User: The target is a response regulatory domain-containing protein from Sphingomonadaceae.

Target sequence: MQNATTPSSRQKIGVSLVDGDSTIRHARQLMLRSEDYDVRSYATCAALLADPRSRDYPCLILDLEMEDIDGPALLREMRASGWRGKAILLDGLNPGIAMLIEAERHGDTVFARNIGDRALLTAIEASIDHSWAGWNAEG

Starting binder sequence: SFDPENGTLEEYKEEGAKLIEYFRSLGGSDFLVDNFRLSFRIAENAEQARKYFYLLVQMVEEAERKAAEAAQ

Predicted starting complex, target first:
């Protein structure tokens, strides 16, 4: 029997947002919530790590231009504690291949930090859906 | 005629697509290929596209070095 019931209680997709800039963090949180995401935001990596609910959220948006950030170390610790989601890493003016190589190991993605709202929404959908074929040109 | 320091958004997208296919031919992973394709698709201006393009160039150079080492 086809399950014709679209559960009205379906949970919103969880997105964790880590950004040290309170203005950017607040604006993105509001934008993502307006798109029906369940958003938890954090000013620091330590705050993310301390919140056990973060391990249940499939998408992590991480600002790599935060002070004293070690993105790879944060992601290793998150994954060591049971997190199975994927990160969207927002890299600034000093992007490097080391970050791309590390991100590839876990299926994480890297985009420009000045990414606009619509592009960020597209990136989130691609990350969560696991269906990159819908975003690639036929090849 | 393409100037990678001063390209337009559309020039970076076109040249990026060509460079992605070359990266793939060097053994670039499907995941990175997909990530670069998405990056160029969602790039909103030449500044963003140029950053993605330069990252892609660095990845191609790394893939070329690895391919040369594997052939030795």
């Amino acid at each position: 029997m086809q399950n014709a019931t679209t559960p009205s209680s379906r949970q919103k997709i969880g997105v964790s947002l880590v950004d040290g800039d309170s203005t950017i963090r607040h604006a993105r949180q509001l934008m993502l919530r307006s798109e029906d995401y369940d958003v938890r935001s954090y000013a620091t990596c330590a705050a993310l790590l301390a919140d056990p609910r973060s391990r249940d959220y499939p998408c992590l948006i991480l600002d790599l231009e935060m002070e004293d950030i070690d993105g790879p170390a944060l992601l290793r610790e998150m994954r060591a504690s049971g997190w199975r989601g994927k990160a969207i890493l927002l890299d600034g003016l000093n992007p490097g291949i080391a970050m791309l190589i590390e991100a590839e190991r876990h299926g994480d993605t890297v985009f420009a930090r000045n990414i606009g709202d619509r592009a960020l929404l597209t990136a989130i959908e691609a990350s969560i859906d696991h269906s990159w074929a819908g975003w690639n040109a036929e090849g | 005629s393409f100037d990678p320091e001063n390209g337009t958004l559309e020039e970076y997208k076109e040249e990026g697509a060509k460079l992605i296919e070359y990266f793939r031919s060097l053994g670039g992973s499907d995941f990175l290929v997909d990530n670069f394709r998405l990056s160029f698709r969602i790039a909103e201006n030449a500044e963003q596209a140029r950053k993605y393009f330069y990252l892609l160039v660095q990845m191609v150079e790394e893939a070329e070095r690895k391919a040369a080492e594997a052939a030795q």

Advisor: Every structure and every verdict on binding here is a computed prediction, not a measurement.

User: The first variant is Y52H. The binder's Tyr52 lies against target Phe111 and Ala112 and hydrogen-bonds to the Ala112 backbone. What happens?

Advisor: The modelled interaction gets weaker, so the starting design remains the parent sequence. The variant cannot be placed reliably on the target. Histidine may be too short to both cover Phe111 and reach the backbone.

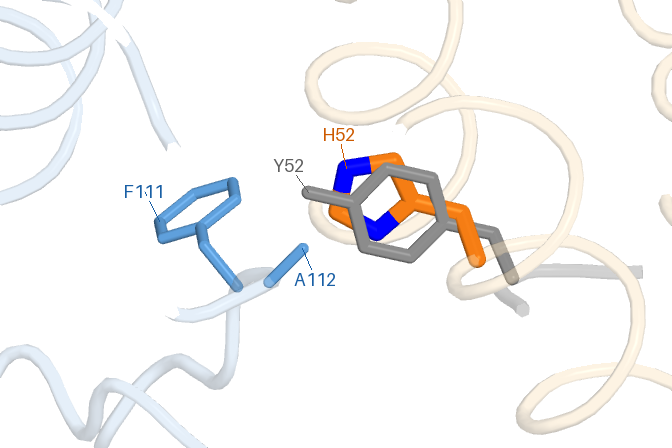
Y52H beside target Phe111 and Ala112, with the old side chain gray, the new one orange and target residues blue. Here and below, any dashes link polar atoms that lie close in one sampled model; some don't hold up in repeat predictions, and the text doesn't count them.

User: What about S29T with K66L? Binder Ser29 hydrogen-bonds to target Glu104, while Lys66 has no lasting target contact.

Advisor: This variant is far more likely to bind, by the model, and becomes the parent sequence. Thr29 keeps the hydrogen bond and also nestles against Glu104, while Leu66 makes no steady contact. These small changes hardly explain so large a gain, and neither edit can be credited alone.

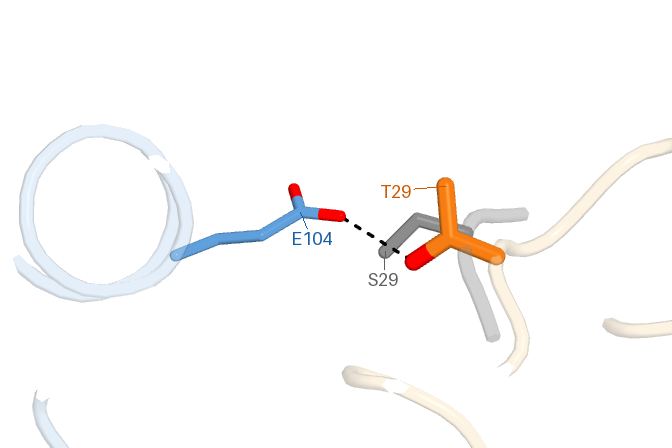
S29T next to target Glu104.

User: Next is F31R. The binder's Phe31 rests on target Glu104 and Gly107.

Advisor: The edit is expected to enhance affinity and is carried forward. Arg31 keeps both contacts and hydrogen-bonds to the Glu104 backbone. Removing a hydrophobic ring from this polar patch may matter as much as the new bond.

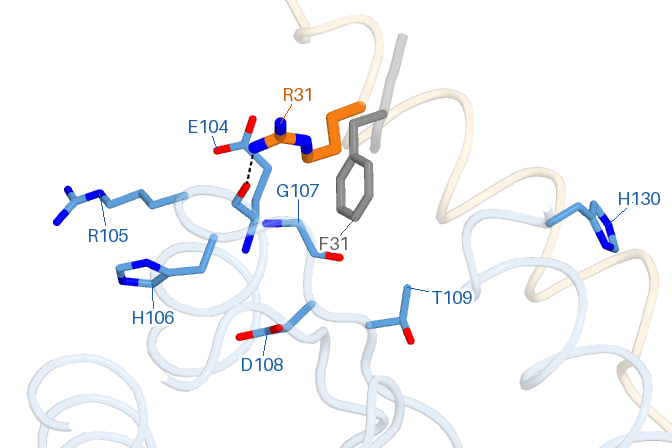
F31R near target Glu104, Gly107 and their neighbors.

User: And K51F? Binder Lys51 touches target Leu93 and hydrogen-bonds to the Gly92 backbone.

Advisor: It outperforms the parent sequence in silico and replaces it. Phe51 gives up the hydrogen bond but spreads across target Asp91, Gly92, Leu93, Pro95, Phe111 and Ala112. Burying a ring between the target's loop and strand probably repays that loss.

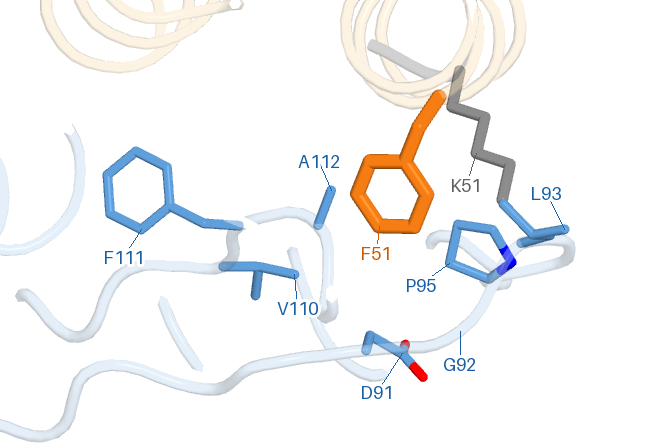
K51F among target Asp91, Gly92, Leu93, Pro95, Phe111 and Ala112.

User: How does N35D with E62K fare? Binder Asn35 grazes target Asp108 and Thr109, and Glu62 leans on target Ile97.

Advisor: It is a much poorer predicted binder and is dropped. Asp35 stays at the margin, while Lys62 touches Ile97 and Ile101. A negative charge near Asp108 could be costly, but the effects of the two edits cannot be separated.

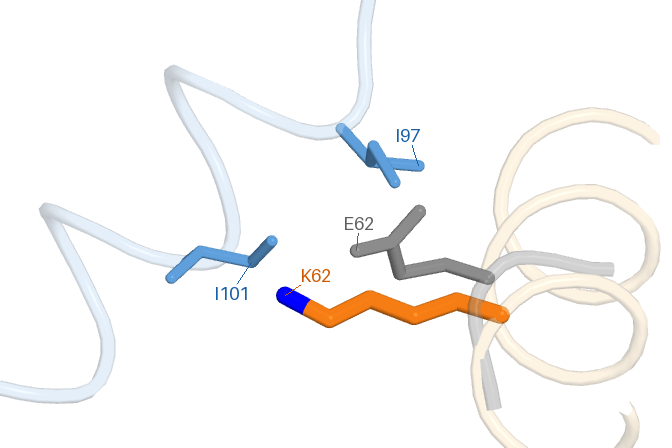
E62K beside target Ile97 and Ile101.

User: Now L55F with Q58N. Binder Leu55 sits on target Pro95 and Leu100, while Gln58 touches Ile97 and hydrogen-bonds to the Pro95 backbone.

Advisor: The modelled interaction gets much weaker, so neither edit stays. Phe55 adds target Val110, but the shorter Asn58 loses the hydrogen bond and only skims the surface. Binder Phe36 and Met59 also lose contacts. The missing bond, crowding by the ring, or both may be responsible.

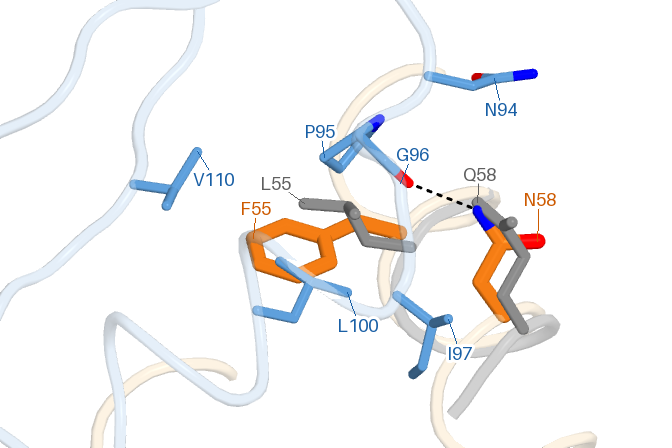
L55F and Q58N near target Pro95, Ile97, Leu100 and Val110.

User: What of R31T with F51H? Binder Arg31 touches target Glu104 and Gly107 and bonds to the Glu104 backbone, while Phe51 spans the patch between target Asp91 and Ala112.

Advisor: The pair is expected to reduce affinity sharply and is discarded. Thr31 only touches Glu104, and His51 keeps just Pro95 and Ala112. Reduced nonpolar coverage at binder position 51 is a plausible cause, though both edits shed contacts.

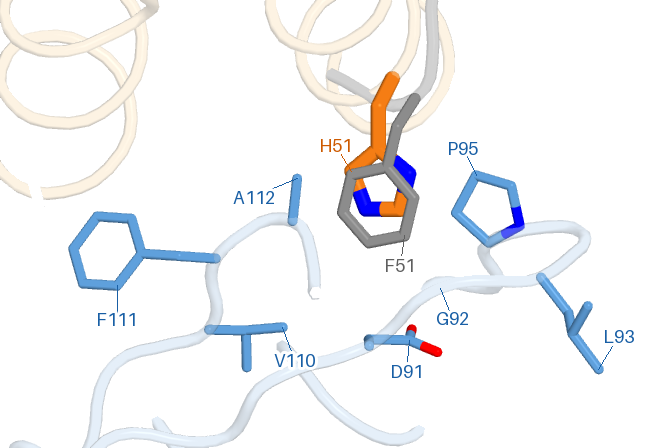
F51H among target Asp91, Leu93, Pro95, Phe111 and Ala112.

User: The next variant combines R31F and L55K, replacing the binder's arginine at target Glu104 and Gly107 and its leucine at Pro95 and Leu100.

Advisor: It underperforms in silico, leaving the parent sequence unchanged. Phe31 loses the backbone bond but adds target Asp108 and Thr109. Lys55 forms a salt bridge with target Asp91 and hydrogen-bonds to the Asn94 and Gly96 backbones, yet leaves Pro95. Burying its charge may be costly, although undoing F31R could explain the decline by itself.

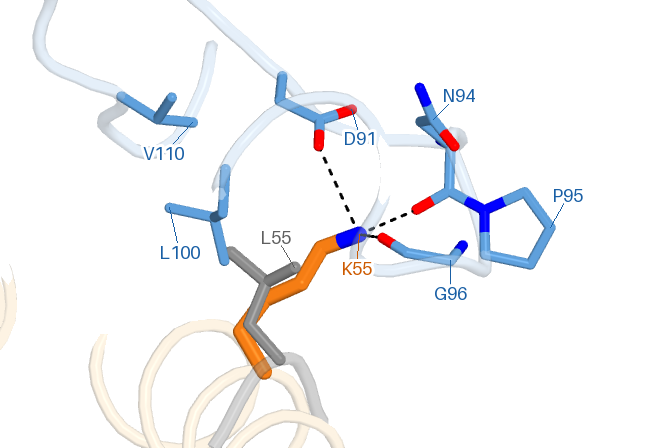
L55K near target Asp91, Asn94, Gly96 and Leu100.

User: How about R31E with L32K? Binder Arg31 bonds to the backbone of target Glu104, and Leu32 touches Leu100 and Glu104.

Advisor: Predicted binding is about the same, and the parent sequence stays. Glu31 trades its old contacts for a salt bridge with target Lys86, while Lys32 retains only Glu104. Gains and losses may cancel, or this edge may simply be tolerant.

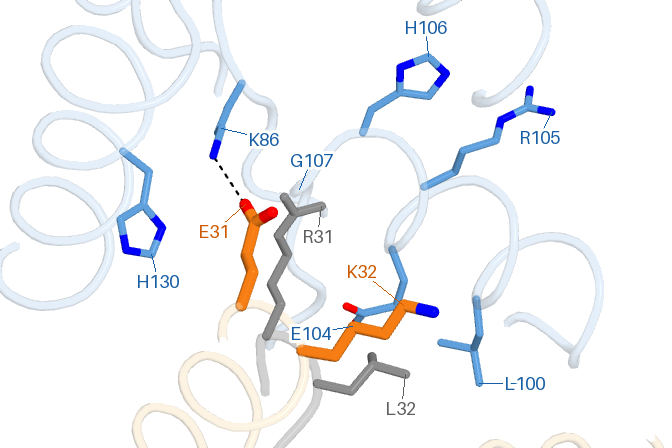
R31E and L32K near target Lys86, Leu100 and Glu104.

User: Next come Q48L and L55F. Binder Gln48 touches target Asn114 and hydrogen-bonds to its backbone, while Leu55 contacts Pro95 and Leu100.

Advisor: By the model, this variant is far less likely to bind, and it is set aside. No dependable bound arrangement emerges. Leucine's side chain cannot hydrogen-bond and phenylalanine may crowd its site, but either explanation is tentative.

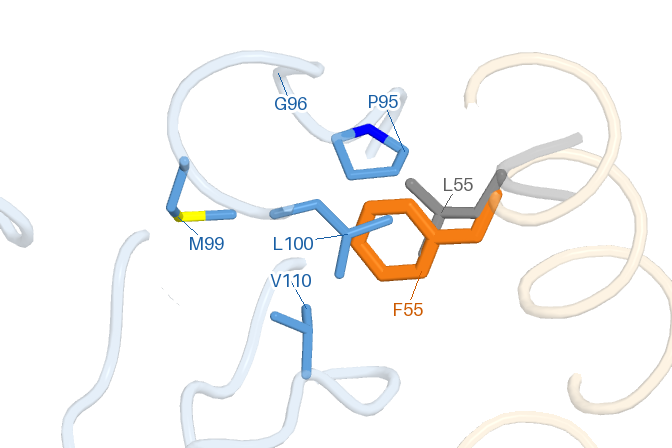
L55F near target Pro95, Leu100 and Val110.

User: And F36Y with Y52I? Binder Phe36 touches target Leu100, and Tyr52 holds Phe111 and the Ala112 backbone.

Advisor: The result is a far poorer predicted binder, so both edits are dropped. Tyr36 has no steady target contact, and Ile52 keeps only Phe111. Losing the bond to Ala112 probably contributes, though the edit at position 36 may too.

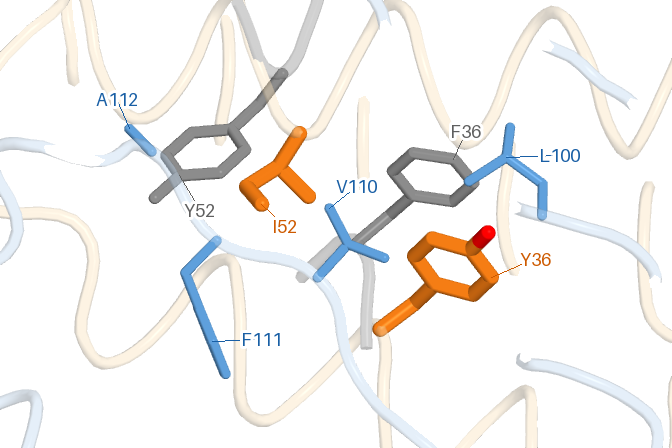
Y52I and F36Y near target Leu100, Phe111 and Ala112.

User: What about S39L with Y52F? Binder Ser39 just brushes target Val110 and Phe111, while Tyr52 lies on Phe111 and bonds to Ala112.

Advisor: This pair underperforms badly in silico and is not kept. Its position on the target is uncertain. Phenylalanine lacks tyrosine's hydroxyl, and leucine needs more room than serine, so either could disturb the fit.

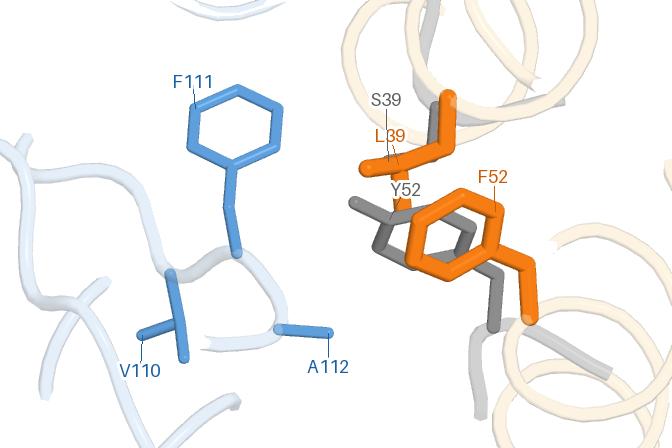
Y52F and S39L beside target Val110, Phe111 and Ala112.

User: Now I42Q alone. The binder's Ile42 sits against target Phe111, Ala119 and Thr122.

Advisor: The modelled interaction weakens greatly, and isoleucine stays. Gln42 retains only Ala119, and nearby binder Leu38 loses Phe111. This largely nonpolar patch seems better suited to a branched hydrocarbon than to an amide.

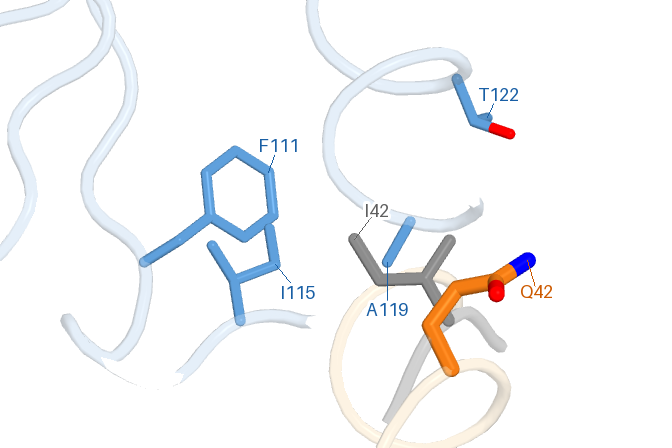
I42Q near target Phe111, Ala119 and Thr122.

User: What does S39I do, given Ser39's light contact with target Val110 and Phe111?

Advisor: It is expected to reduce affinity substantially and is rejected. Ile39 does rest on Phe111, but binder Phe51 loses that residue, and binder Leu32 and Phe36 lose target Leu100. The extra bulk may wedge the surfaces apart.

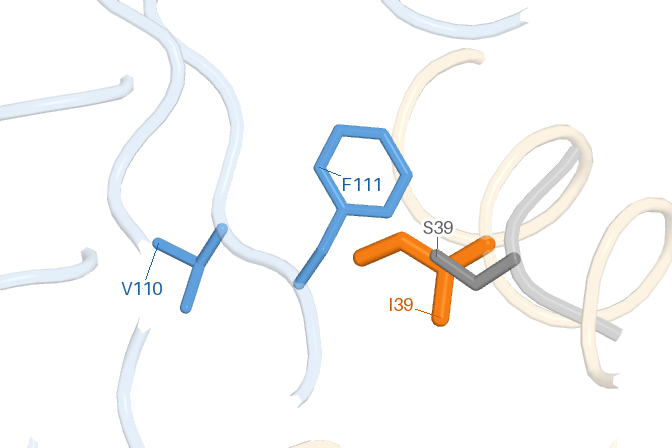
S39I beside target Val110 and Phe111.

User: Then Y52W, replacing the binder tyrosine that contacts target Phe111 and bonds to the Ala112 backbone?

Advisor: The variant is much less likely to bind, by the model, so tyrosine remains. Trp52 touches Val110 and Phe111 but loses Ala112, and the hydrogen bonds from binder Glu47 and Gln48 to target Asn114 disappear. Tyrosine's shape and hydroxyl appear to matter more than ring size.

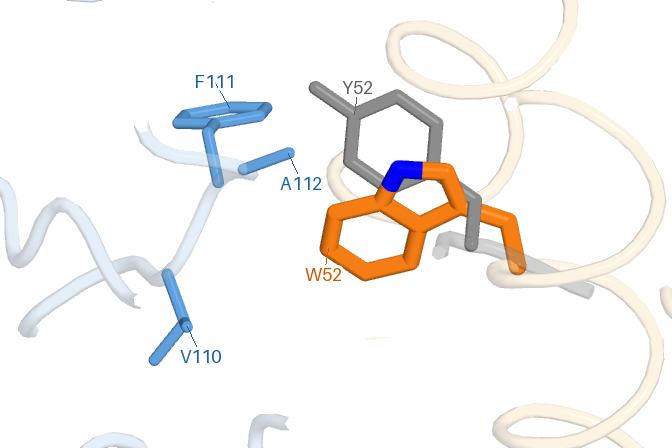
Y52W near target Val110, Phe111 and Ala112.

User: Next are E44N and F51E. Binder Glu44 skirts target Gly116, Arg118 and Ala119, while Phe51 covers the patch that includes Asp91, Pro95 and Phe111.

Advisor: Together they make a much poorer predicted binder and are discarded. The model finds no convincing placement. Glu51 would put a negative charge among nonpolar groups and near Asp91, a likely penalty, although E44N may also contribute.

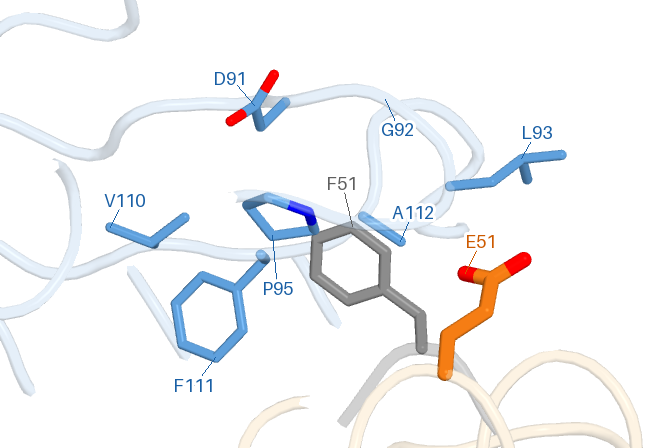
F51E among target Asp91, Leu93, Pro95 and Phe111.

User: How does Q48F do? Binder Gln48 lies against target Asn114 and bonds to its backbone.

Advisor: It strongly underperforms in silico, and the parent sequence stands. Phe48 touches target Ala112, Asn114 and Ile115, but the backbone bond is gone, as is binder Glu47's bond to Asn114. Wider contact apparently cannot replace these polar links.

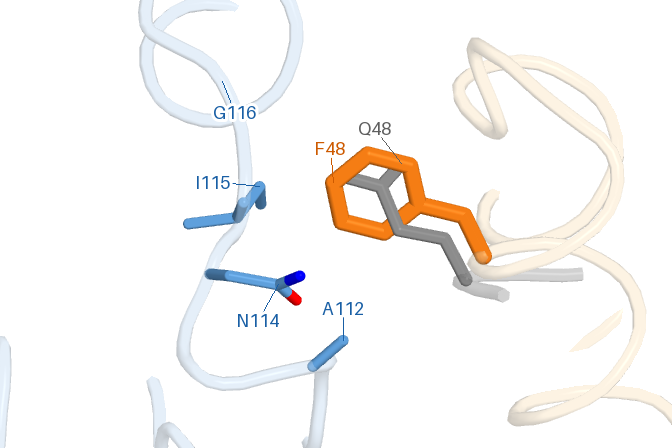
Q48F beside target Ala112, Asn114 and Ile115.

User: What about L55M with E62Y? Binder Leu55 touches target Pro95 and Leu100, and Glu62 touches Ile97.

Advisor: The modelled interaction gets stronger, making this the parent sequence. Met55 keeps both contacts and adds target Val110, while Tyr62 covers Ile97 and Ile101. Flexible methionine may fit without crowding, and a ring plausibly suits the isoleucines better than a charge, but neither edit is tested alone.

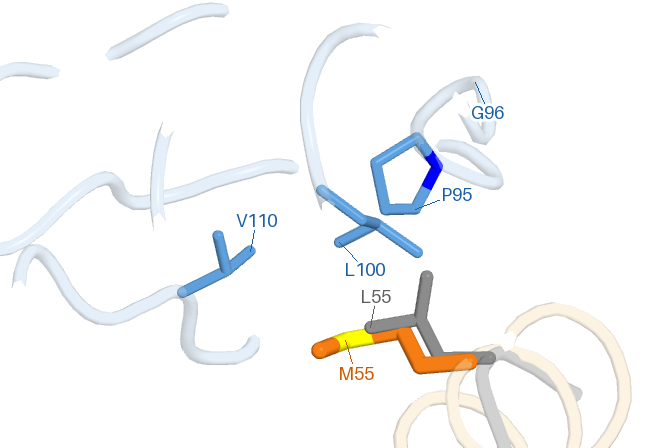
L55M near target Pro95, Leu100 and Val110.

User: And R31P? Binder Arg31 now makes both a backbone hydrogen bond and a salt bridge with target Glu104.

Advisor: Expected affinity is essentially unchanged, and the parent sequence is retained. Pro31 has no lasting target contact, which suggests that arginine's bonds contribute little overall. The earlier gain may owe more to removing phenylalanine.

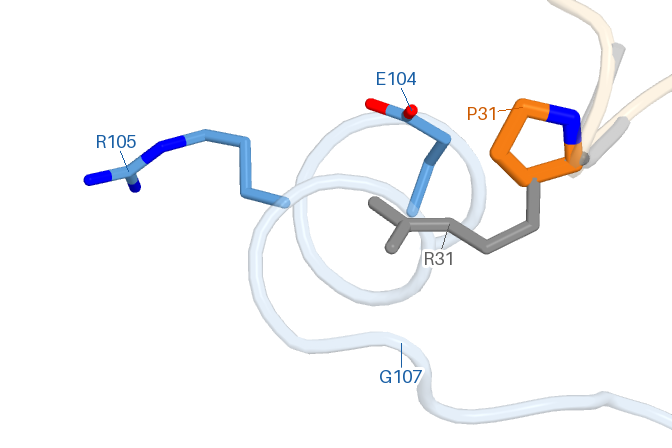
R31P near target Glu104, Arg105 and Gly107.

User: Which design is best overall?

Advisor: The one carrying S29T, F31R, K51F, L55M, E62Y and K66L. It is a far better predicted binder than the start, with a confidently modelled interface.

Final sequence: SFDPENGTLEEYKEEGAKLIEYFRSLGGTDRLVDNFRLSFRIAENAEQARFYFYMLVQMVEYAERLAAEAAQ

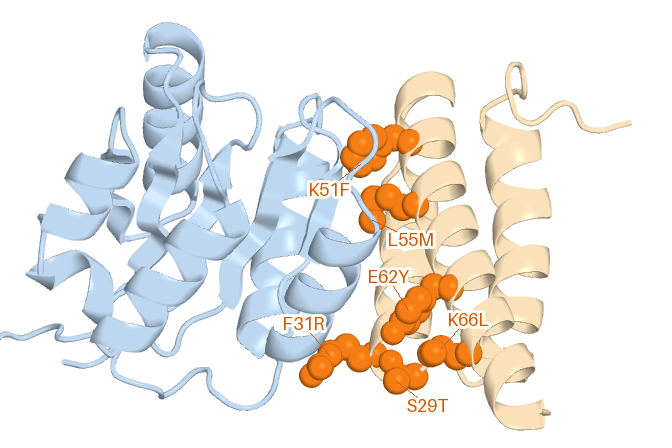
The final complex, with the target pale blue, the binder pale orange and side chains that differ from the start as orange spheres.

User: What does this target want from a binder?

Advisor: The predictions favor nonpolar coverage around target Phe111 and Pro95, secured by hydrogen bonds to the target's backbone. On the binder, that means a hydrophobic ring at position 51, branched Ile42, Tyr52 bonding to target Ala112, and Gln48 bonding to target Asn114. Small Ser39 seems to leave these residues room to settle.

Along target Pro95, Ile97, Leu100 and Ile101, the predictions favor binder Met55 and Tyr62 as a pair, with Gln58 reaching the Pro95 backbone. Binder position 31 is more forgiving, though phenylalanine is disfavored there.

The predictions argue against polar replacements at binder positions 42 and 51, bulk at 39, and trading away the hydrogen bonds at 48 and 52. Phenylalanine or lysine at 55 also looks unpromising, though both appear only alongside other edits.